Researcher: The site on this TPR repeat protein from Marinobacter mixes greasy leucines and aromatic rings with charged side chains. How does a nanobody cover the first kind while satisfying the second?

The target sequence is: MVHRFRPSWLSGLLVLLWLTGCAGPSVTPEAHPKPEPDPVKAAELAEQGKAAWDSGEADQAIEDWTQAVRLNPADATTINNLALALADRHDYEAAADFLKQGIAESPGVPELHYNLAVISELYLLDLKTALSQYRAYEALSTEEDADVAGWIADLKRRLEE

The starting nanobody is: QVQLVESGGGLVQAGGSLRLSCAASGFTFSVSPMHWYRQAPGKEREWVAAINNDSSTIHYADSVKGRFTISRDNAKNTVYLQMNSLKPEDTAVYYCNVRIIDPSGERKAYWGQGTQVTVSA

Predicted complex (target, then binder):
Amino acid sequence: MVHRFRPSWLSGLLVLLWLTGCAGPSVTPEAHPKPEPDPVKAAELAEQGKAAWDSGEADQAIEDWTQAVRLNPADATTINNLALALADRHDYEAAADFLKQGIAESPGVPELHYNLAVISELYLLDLKTALSQYRAYEALSTEEDADVAGWIADLKRRLEE
Amino acid sequence: QVQLVESGGGLVQAGGSLRLSCAASGFTFSVSPMHWYRQAPGKEREWVAAINNDSSTIHYADSVKGRFTISRDNAKNTVYLQMNSLKPEDTAVYYCNVRIIDPSGERKAYWGQGTQVTVSA
Repeated sequence: MVHRFRPSWLSGLLVLLWLTGCAGPSVTPEAHPKPEPDPVKAAELAEQGKAAWDSGEADQAIEDWTQAVRLNPADATTINNLALALADRHDYEAAADFLKQGIAESPGVPELHYNLAVISELYLLDLKTALSQYRAYEALSTEEDADVAGWIADLKRRLEE
Repeated sequence: QVQLVESGGGLVQAGGSLRLSCAASGFTFSVSPMHWYRQAPGKEREWVAAINNDSSTIHYADSVKGRFTISRDNAKNTVYLQMNSLKPEDTAVYYCNVRIIDPSGERKAYWGQGTQVTVSA
């Protein structure tokens, strides 16, 4: 059984877009005053970001989705898409930061935990975050995932738990 | 295709030193954490050390802390394991390892062929 990043329910192709990267503009979540929510404008930006992504305009998609998630931090689908797009250009720290913010707003969404765990383990070498997030994913999932169970067991041995 | 090739193993007396190398190809080395594992005869393979892409995060198993040093050279696509103060219980085949999303989009673990380290009393 093969595990890639968990795509949003609307965009499975994002997992398959691993590109050897050039350094694009870096986007990091910033500690800003929280903007007033605007879910209508956020939805428009999420759709614009999707259209940009589907046409190969990755930088535009990331800009649009960054604005969308700031105006609607509870949009877990757009947060996932943004994180996967950032990871596709090797911006793993920014991807993890957006996923953490998404979890703070939507802690019950399993795919946010899964994607944060994978990025933390495979690319950040943040093994404690990876283990805790895989466990959170398991606790929220209604289906058993033998691959994740094996990864948890391996991480426990590496962390001597 | 991903390839990992270990070298630098050999026979050494207790208290001695060895430096292992792992030459990597077929993936984006400069963004991938790298790992060393070892397997002693009759035992399960055990993790030894890990280093992230820019060497800012490094982990060691308790059994090797203070004696082993992991490092990497991204210009040479190579990860190293400097082993000092070697003990007979360090005798094992040493493997380097990477876990990545491969070009087909699958999460995979890749292993080298291993290099034998033998520490005599």

Modeller: The structures and binding effects I describe are all computed, not measured. Numbering is sequential along each chain, not an antibody scheme. At the start, binder P33, A50, N52 and H59 gather around target L125, while CDR3 meets target E121, L122 and Y123. Each mutant is compared with the parent sequence, the best design so far.

Researcher: Do V31W, N52F and T57F together make a weaker binder?

Modeller: Yes, much weaker in the prediction. V31 in CDR1 lies against target H90 and Y92; in CDR2, N52 touches target L125 and T57 grazes it. The added rings may crowd the site, but the mutant has no reliable placement to show which.

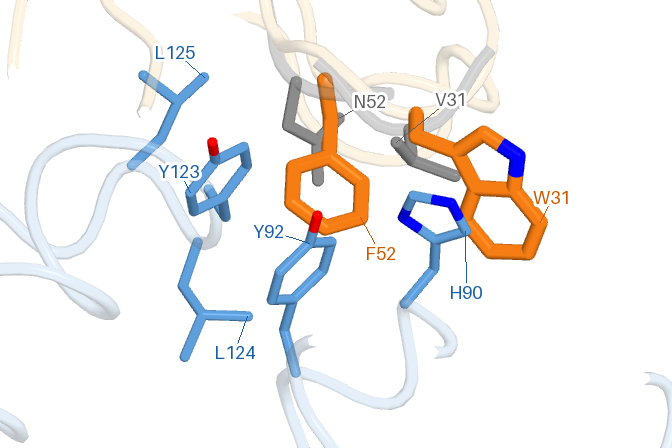
V31W and N52F near target H90, Y92 and L125, with old side chains gray, new ones orange and target residues blue. Only one of the repeated predictions is pictured each time, with dashes for its possible hydrogen bonds; the discussion ignores those that don't recur across predictions.

Researcher: If we tried R107K, what would you anticipate?

Modeller: A large predicted decline. R107 in CDR3 forms a salt bridge with target E121 and rests against L122 and W151. Lysine keeps the charge, yet no dependable pose emerges, suggesting that arginine's reach and flat guanidinium group matter.

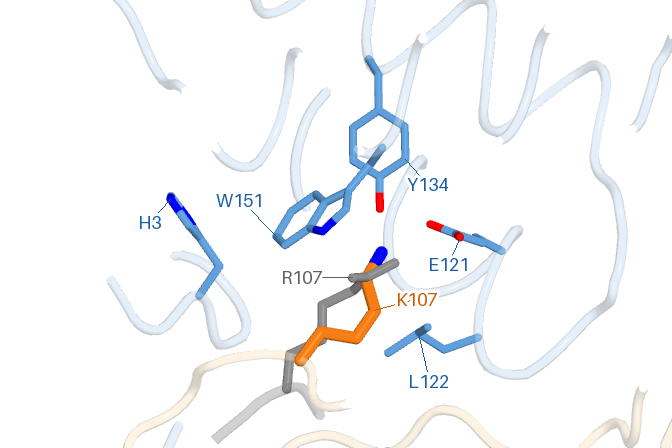
R107K laid onto the parent's pose, near target E121, L122 and W151.

Researcher: Would swapping the parent for I101Q improve our hit?

Modeller: No, it is predicted to be a lateral change. I101 in CDR3 contacts target L122 and Y123, with a backbone hydrogen bond to Y123. Glutamine only skims these and the target's N-terminal stretch, but binder R99 gains a salt bridge with target E121, perhaps compensating. The parent stays.

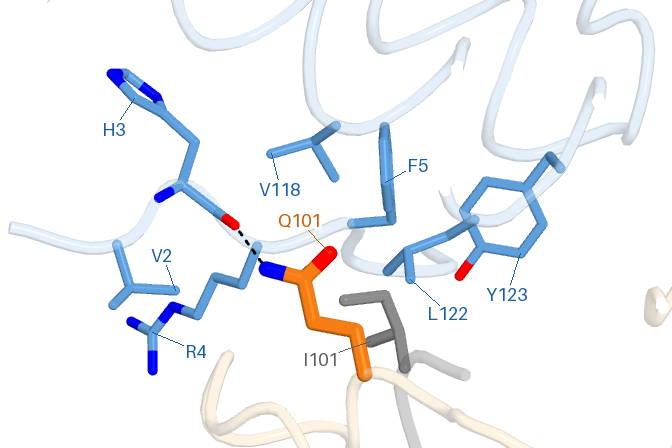
I101Q near target F5, L122 and Y123.

Researcher: Is the mutant with R99G, S104F and R107Q worth pursuing?

Modeller: No, it is expected to bind worse. These CDR3 substitutions remove the arginines that pair with target D154 and E121, and put a ring where serine has no lasting contact. The pose is uncertain, and their effects cannot be separated.

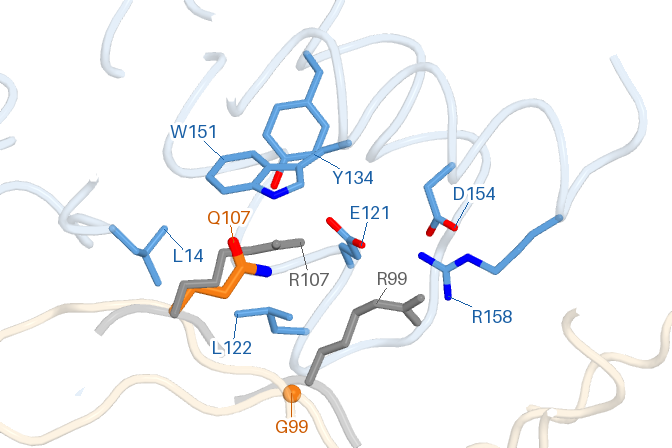
R107Q and R99G near target E121, W151 and D154.

Researcher: Suppose we introduce T28A, N52T and R107K. What happens?

Modeller: Predicted binding decreases, without a trustworthy pose. T28 in CDR1 has no stable contact, while N52 touches target L125. R107K is unfavorable alone, making it the likeliest cause.

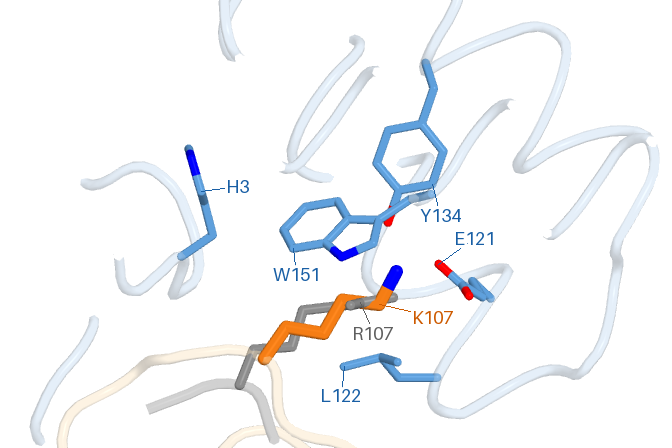
R107K laid onto the parent's pose, beside target E121, Y134 and W151.

Researcher: How is binding affected by R107G?

Modeller: Very negatively in the model, which cannot settle on a pose. Glycine offers neither a charge for target E121 nor a side chain to cover L122 and W151.

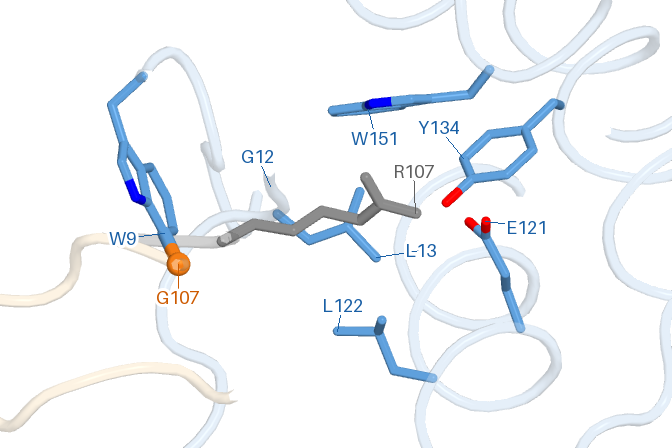
R107G near target E121, L122 and W151.

Researcher: Do G105R and E106S weaken binding?

Modeller: Yes, greatly, by prediction. In CDR3, G105 makes no consistent contact and E106 just brushes target R4, so lost contacts hardly explain it. The placement is uncertain; the loop may need glycine's flexibility, or the more positive charge may suit the target's basic N-terminus poorly.

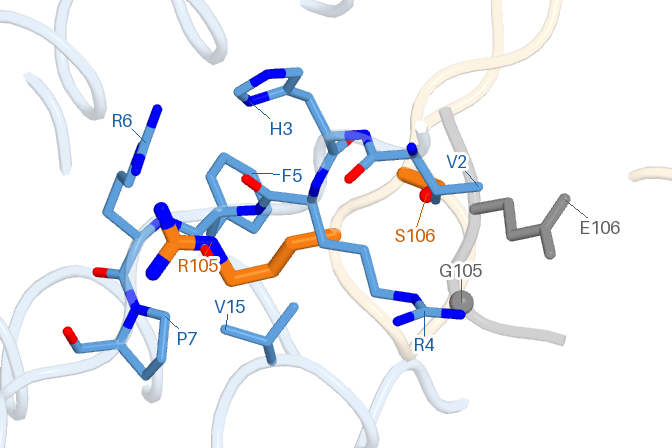
G105R and E106S laid onto the parent's pose, near target R4, F5 and R6.

Researcher: What would you expect from T28F, I101R and E106N?

Modeller: A predicted decline, with no clear pose. T28 and E106 contribute little contact, whereas I101R puts a charge beside target L122 and Y123. That is a plausible cost, though it is not isolated.

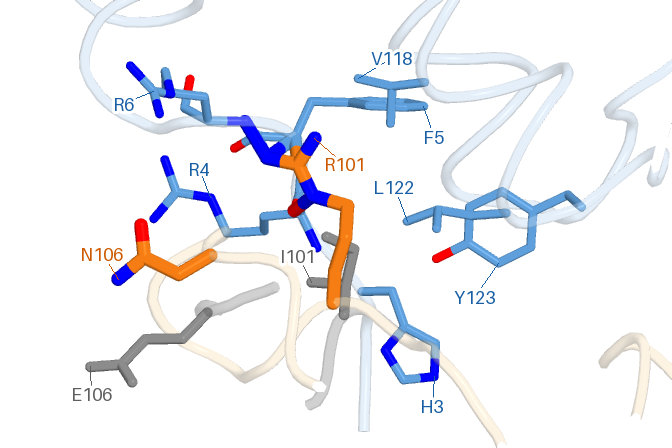
I101R and E106N near target R4, L122 and Y123.

Researcher: Would I101P improve on the parent?

Modeller: No, it is a predicted setback, and the pose is unresolved. Glutamine is tolerated here despite looser contact with target L122 and Y123, so I suspect proline's constraint on the loop backbone.

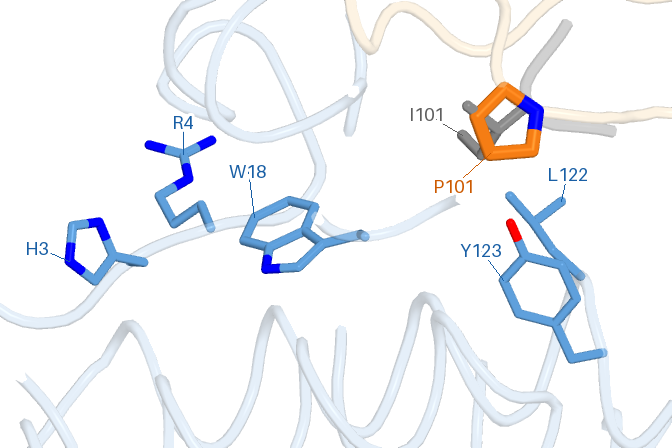
I101P near target L122 and Y123.

Researcher: Is T57R with I101V worth pursuing?

Modeller: Yes, it is predicted to bind better. Where threonine only grazes target L125, the longer R57 hydrogen-bonds to the backbone of target L124 and lies against acidic D126. V101 keeps the backbone bond to target Y123 but trades its packing on L122 and Y123 for F5. Either substitution could be responsible, and both enter the parent sequence.

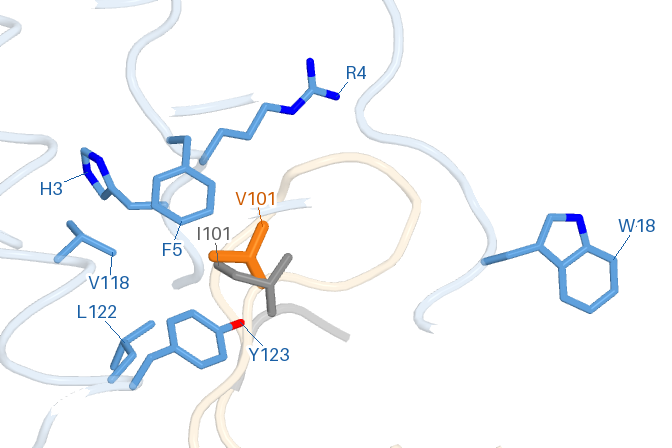
I101V near target F5, L122 and Y123.

Researcher: If we now introduce V31F, what happens?

Modeller: Predicted binding increases, and F31 is carried forward. Valine touches target H90 and Y92, phenylalanine only H90, perhaps with a better ring-against-ring fit. Binder V101 also reaches target P7, while binder R107 nears the like-charged target R158, so the contacts give no simple explanation.

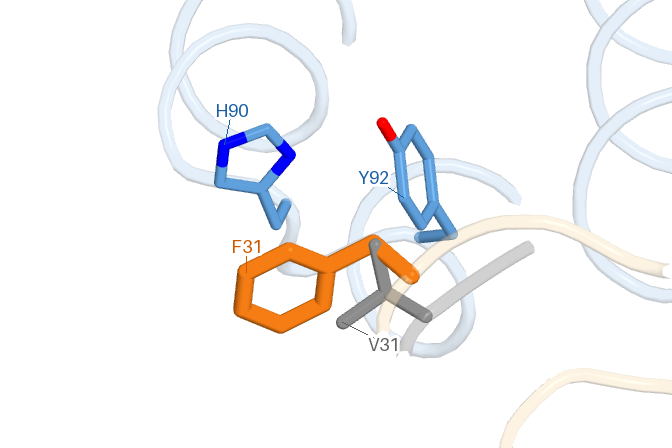
V31F near target H90 and Y92.

Researcher: How does P103D affect binding?

Modeller: Negatively, in the prediction. P103 in CDR3 lightly touches target R6 and P7, while aspartate holds no contact, even with that arginine. Proline may help shape the loop.

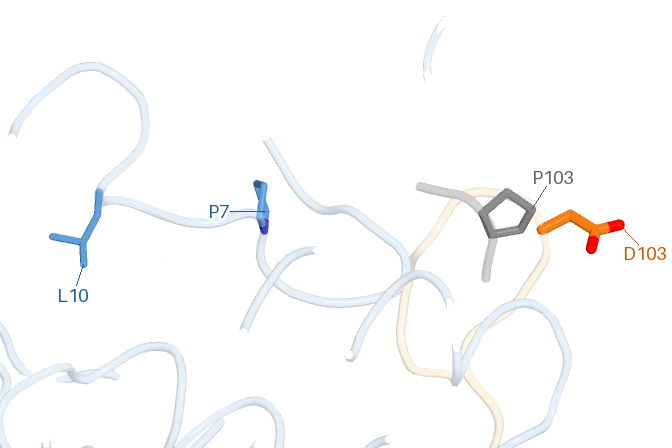
P103D near target P7 and L10.

Researcher: Do A50I and R57L make a weaker binder?

Modeller: Yes, far weaker by prediction, with no reliable pose. In this parent, R57 also forms a salt bridge with target E93, and leucine can supply neither that nor the hydrogen bond to target L124. Isoleucine may additionally be too bulky where A50 meets target L125.

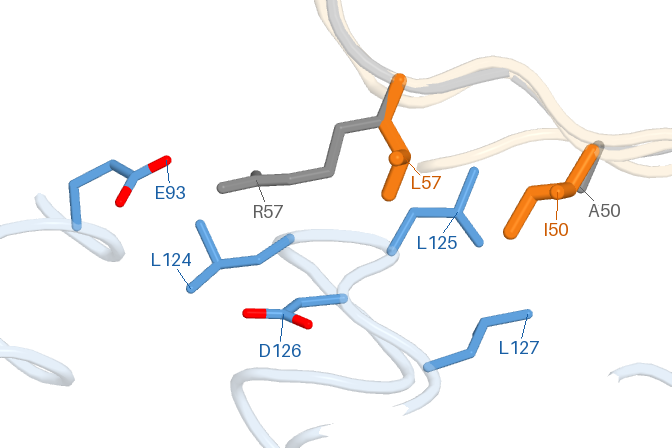
R57L and A50I laid onto the parent's pose, near target E93, L124 and L125.

Researcher: What would you anticipate from F31W, N52G and R107K?

Modeller: A steep predicted decline and an uncertain placement. The mutant enlarges the ring at target H90, removes a side chain from target L125 and replaces R107, which now also hydrogen-bonds to target Y134. The earlier R107K result could be explanation enough.

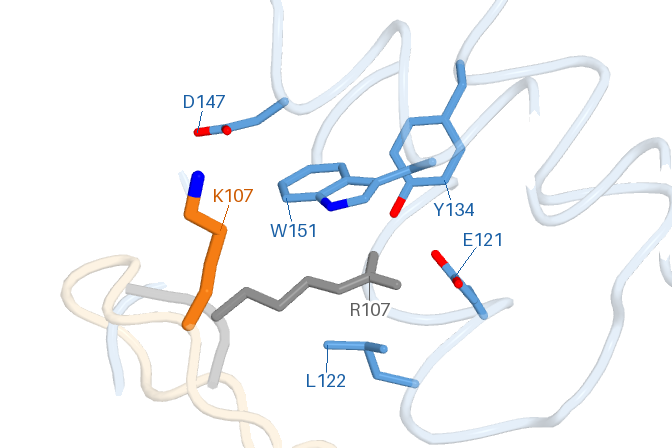
R107K laid onto the parent's pose, near target E121, Y134 and W151.

Researcher: Would swapping in R99M, I100L and V101L improve our hit?

Modeller: Yes, a predicted improvement, and this becomes the parent sequence. M99 keeps the contact with target L122, giving up a salt bridge with D154 but also a likely repulsion from R158. L101 retains target F5 and P7 and adds packing against L122 and Y123, though the backbone bond goes. L100 loses isoleucine's faint contacts. Elsewhere, binder R57 settles against target L124 and binder R107 no longer sits close to target R158. Better nonpolar coverage and less repulsion plausibly help, but no substitution earns the credit alone.

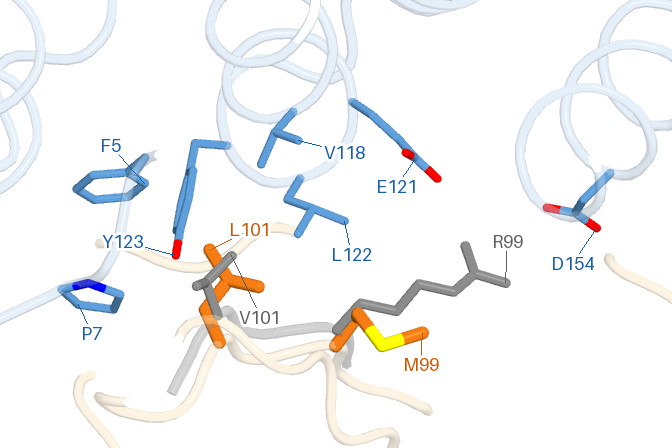
V101L and R99M near target F5, P7, L122, Y123 and D154.

Researcher: Is the mutant with F31E, L101F and G105R worth pursuing?

Modeller: No, it is expected to bind far worse, in a shifted pose. E31 still touches target H90. F101 meets target V118 and L122 but loses F5, P7 and Y123, while R105, like the glycine, merely skims the target's N-terminus. The ring may fit poorly, although G105R also appears in an earlier large loss.

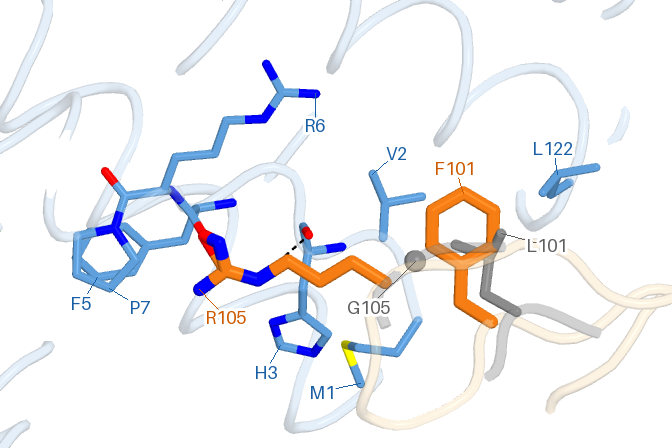
L101F and G105R near target F5, R6, P7 and L122.

Researcher: Suppose we introduce F31T, I51F and R57L. What happens?

Modeller: Predicted binding drops sharply, and the binder repositions. T31 still meets target H90, and F51 in CDR2 brushes target L125 as isoleucine does. L57 keeps only L125, losing the polar links to target E93 and L124. Binder P33 and A50 leave L125, and H59 loses its hydrogen bond there. New contacts, binder Y37 with target D154 and binder N53 with target Y92, apparently cannot compensate.

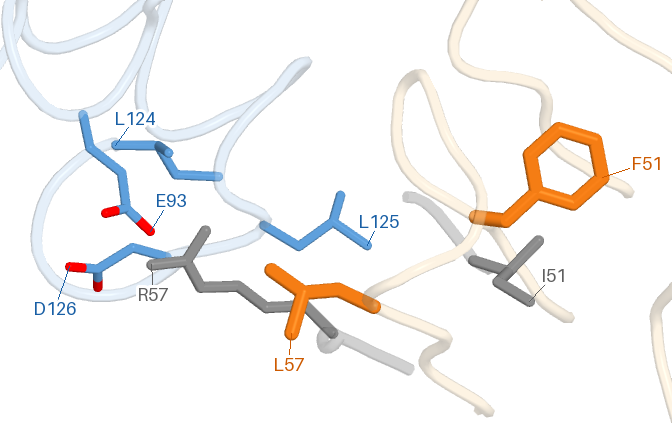
R57L and I51F near target E93, L124, L125 and D126.

Researcher: How is binding affected by R57T, D102G and G105P?

Modeller: Very negatively in the prediction, with no settled pose. Threonine is too short and uncharged to replace arginine's links to target E93 and L124. D102 and G105 only graze the target's N-terminal loop, but substituting them may reshape CDR3, so the cause stays open.

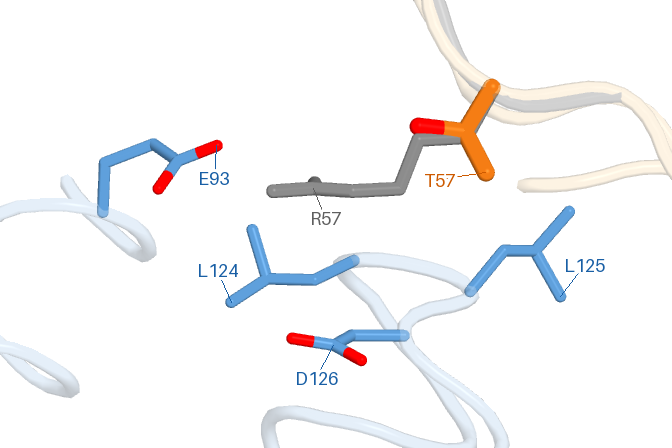
R57T laid onto the parent's pose, near target E93, L124 and D126.

Researcher: Which design is best overall, and what does this target want?

Modeller: The best carries V31F, T57R, R99M, I100L and I101L. It is predicted to bind far better than the start, with a confidently modelled interface.

Its sequence is: QVQLVESGGGLVQAGGSLRLSCAASGFTFSFSPMHWYRQAPGKEREWVAAINNDSSRIHYADSVKGRFTISRDNAKNTVYLQMNSLKPEDTAVYYCNVMLLDPSGERKAYWGQGTQVTVSA

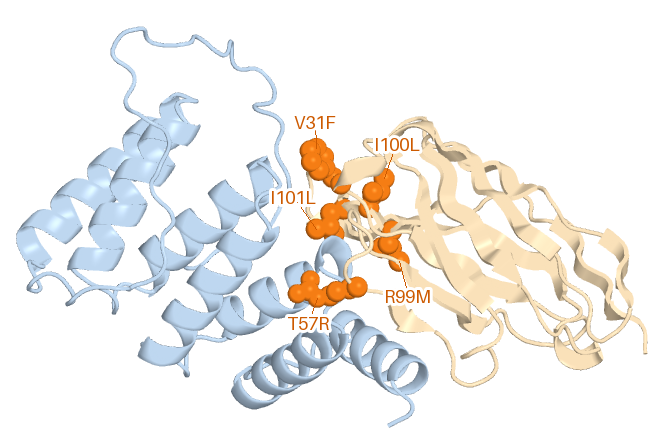
The whole final complex, with the target pale blue, the binder pale orange and side chains that differ from the start as orange spheres.

Modeller: The predictions favor a nonpolar center flanked by arginines. Binder P33, M99 and L101 cover target L122, with L101 extending to Y123, F5 and P7. Binder A50, N52 and H59 surround target L125, and phenylalanine suits position 31, against target H90.

The clearest preference is arginine at binder 107, for target E121, Y134 and W151; even lysine fares badly. Arginine also looks favored at 57, for target E93 and the L124 backbone, though it is never changed alone.

The predictions argue against proline at binder 101 and aspartate at 103. More tentatively, since the evidence comes from combined substitutions, they discourage replacing G105 or adding bulky hydrophobic side chains to CDR2 around target L125.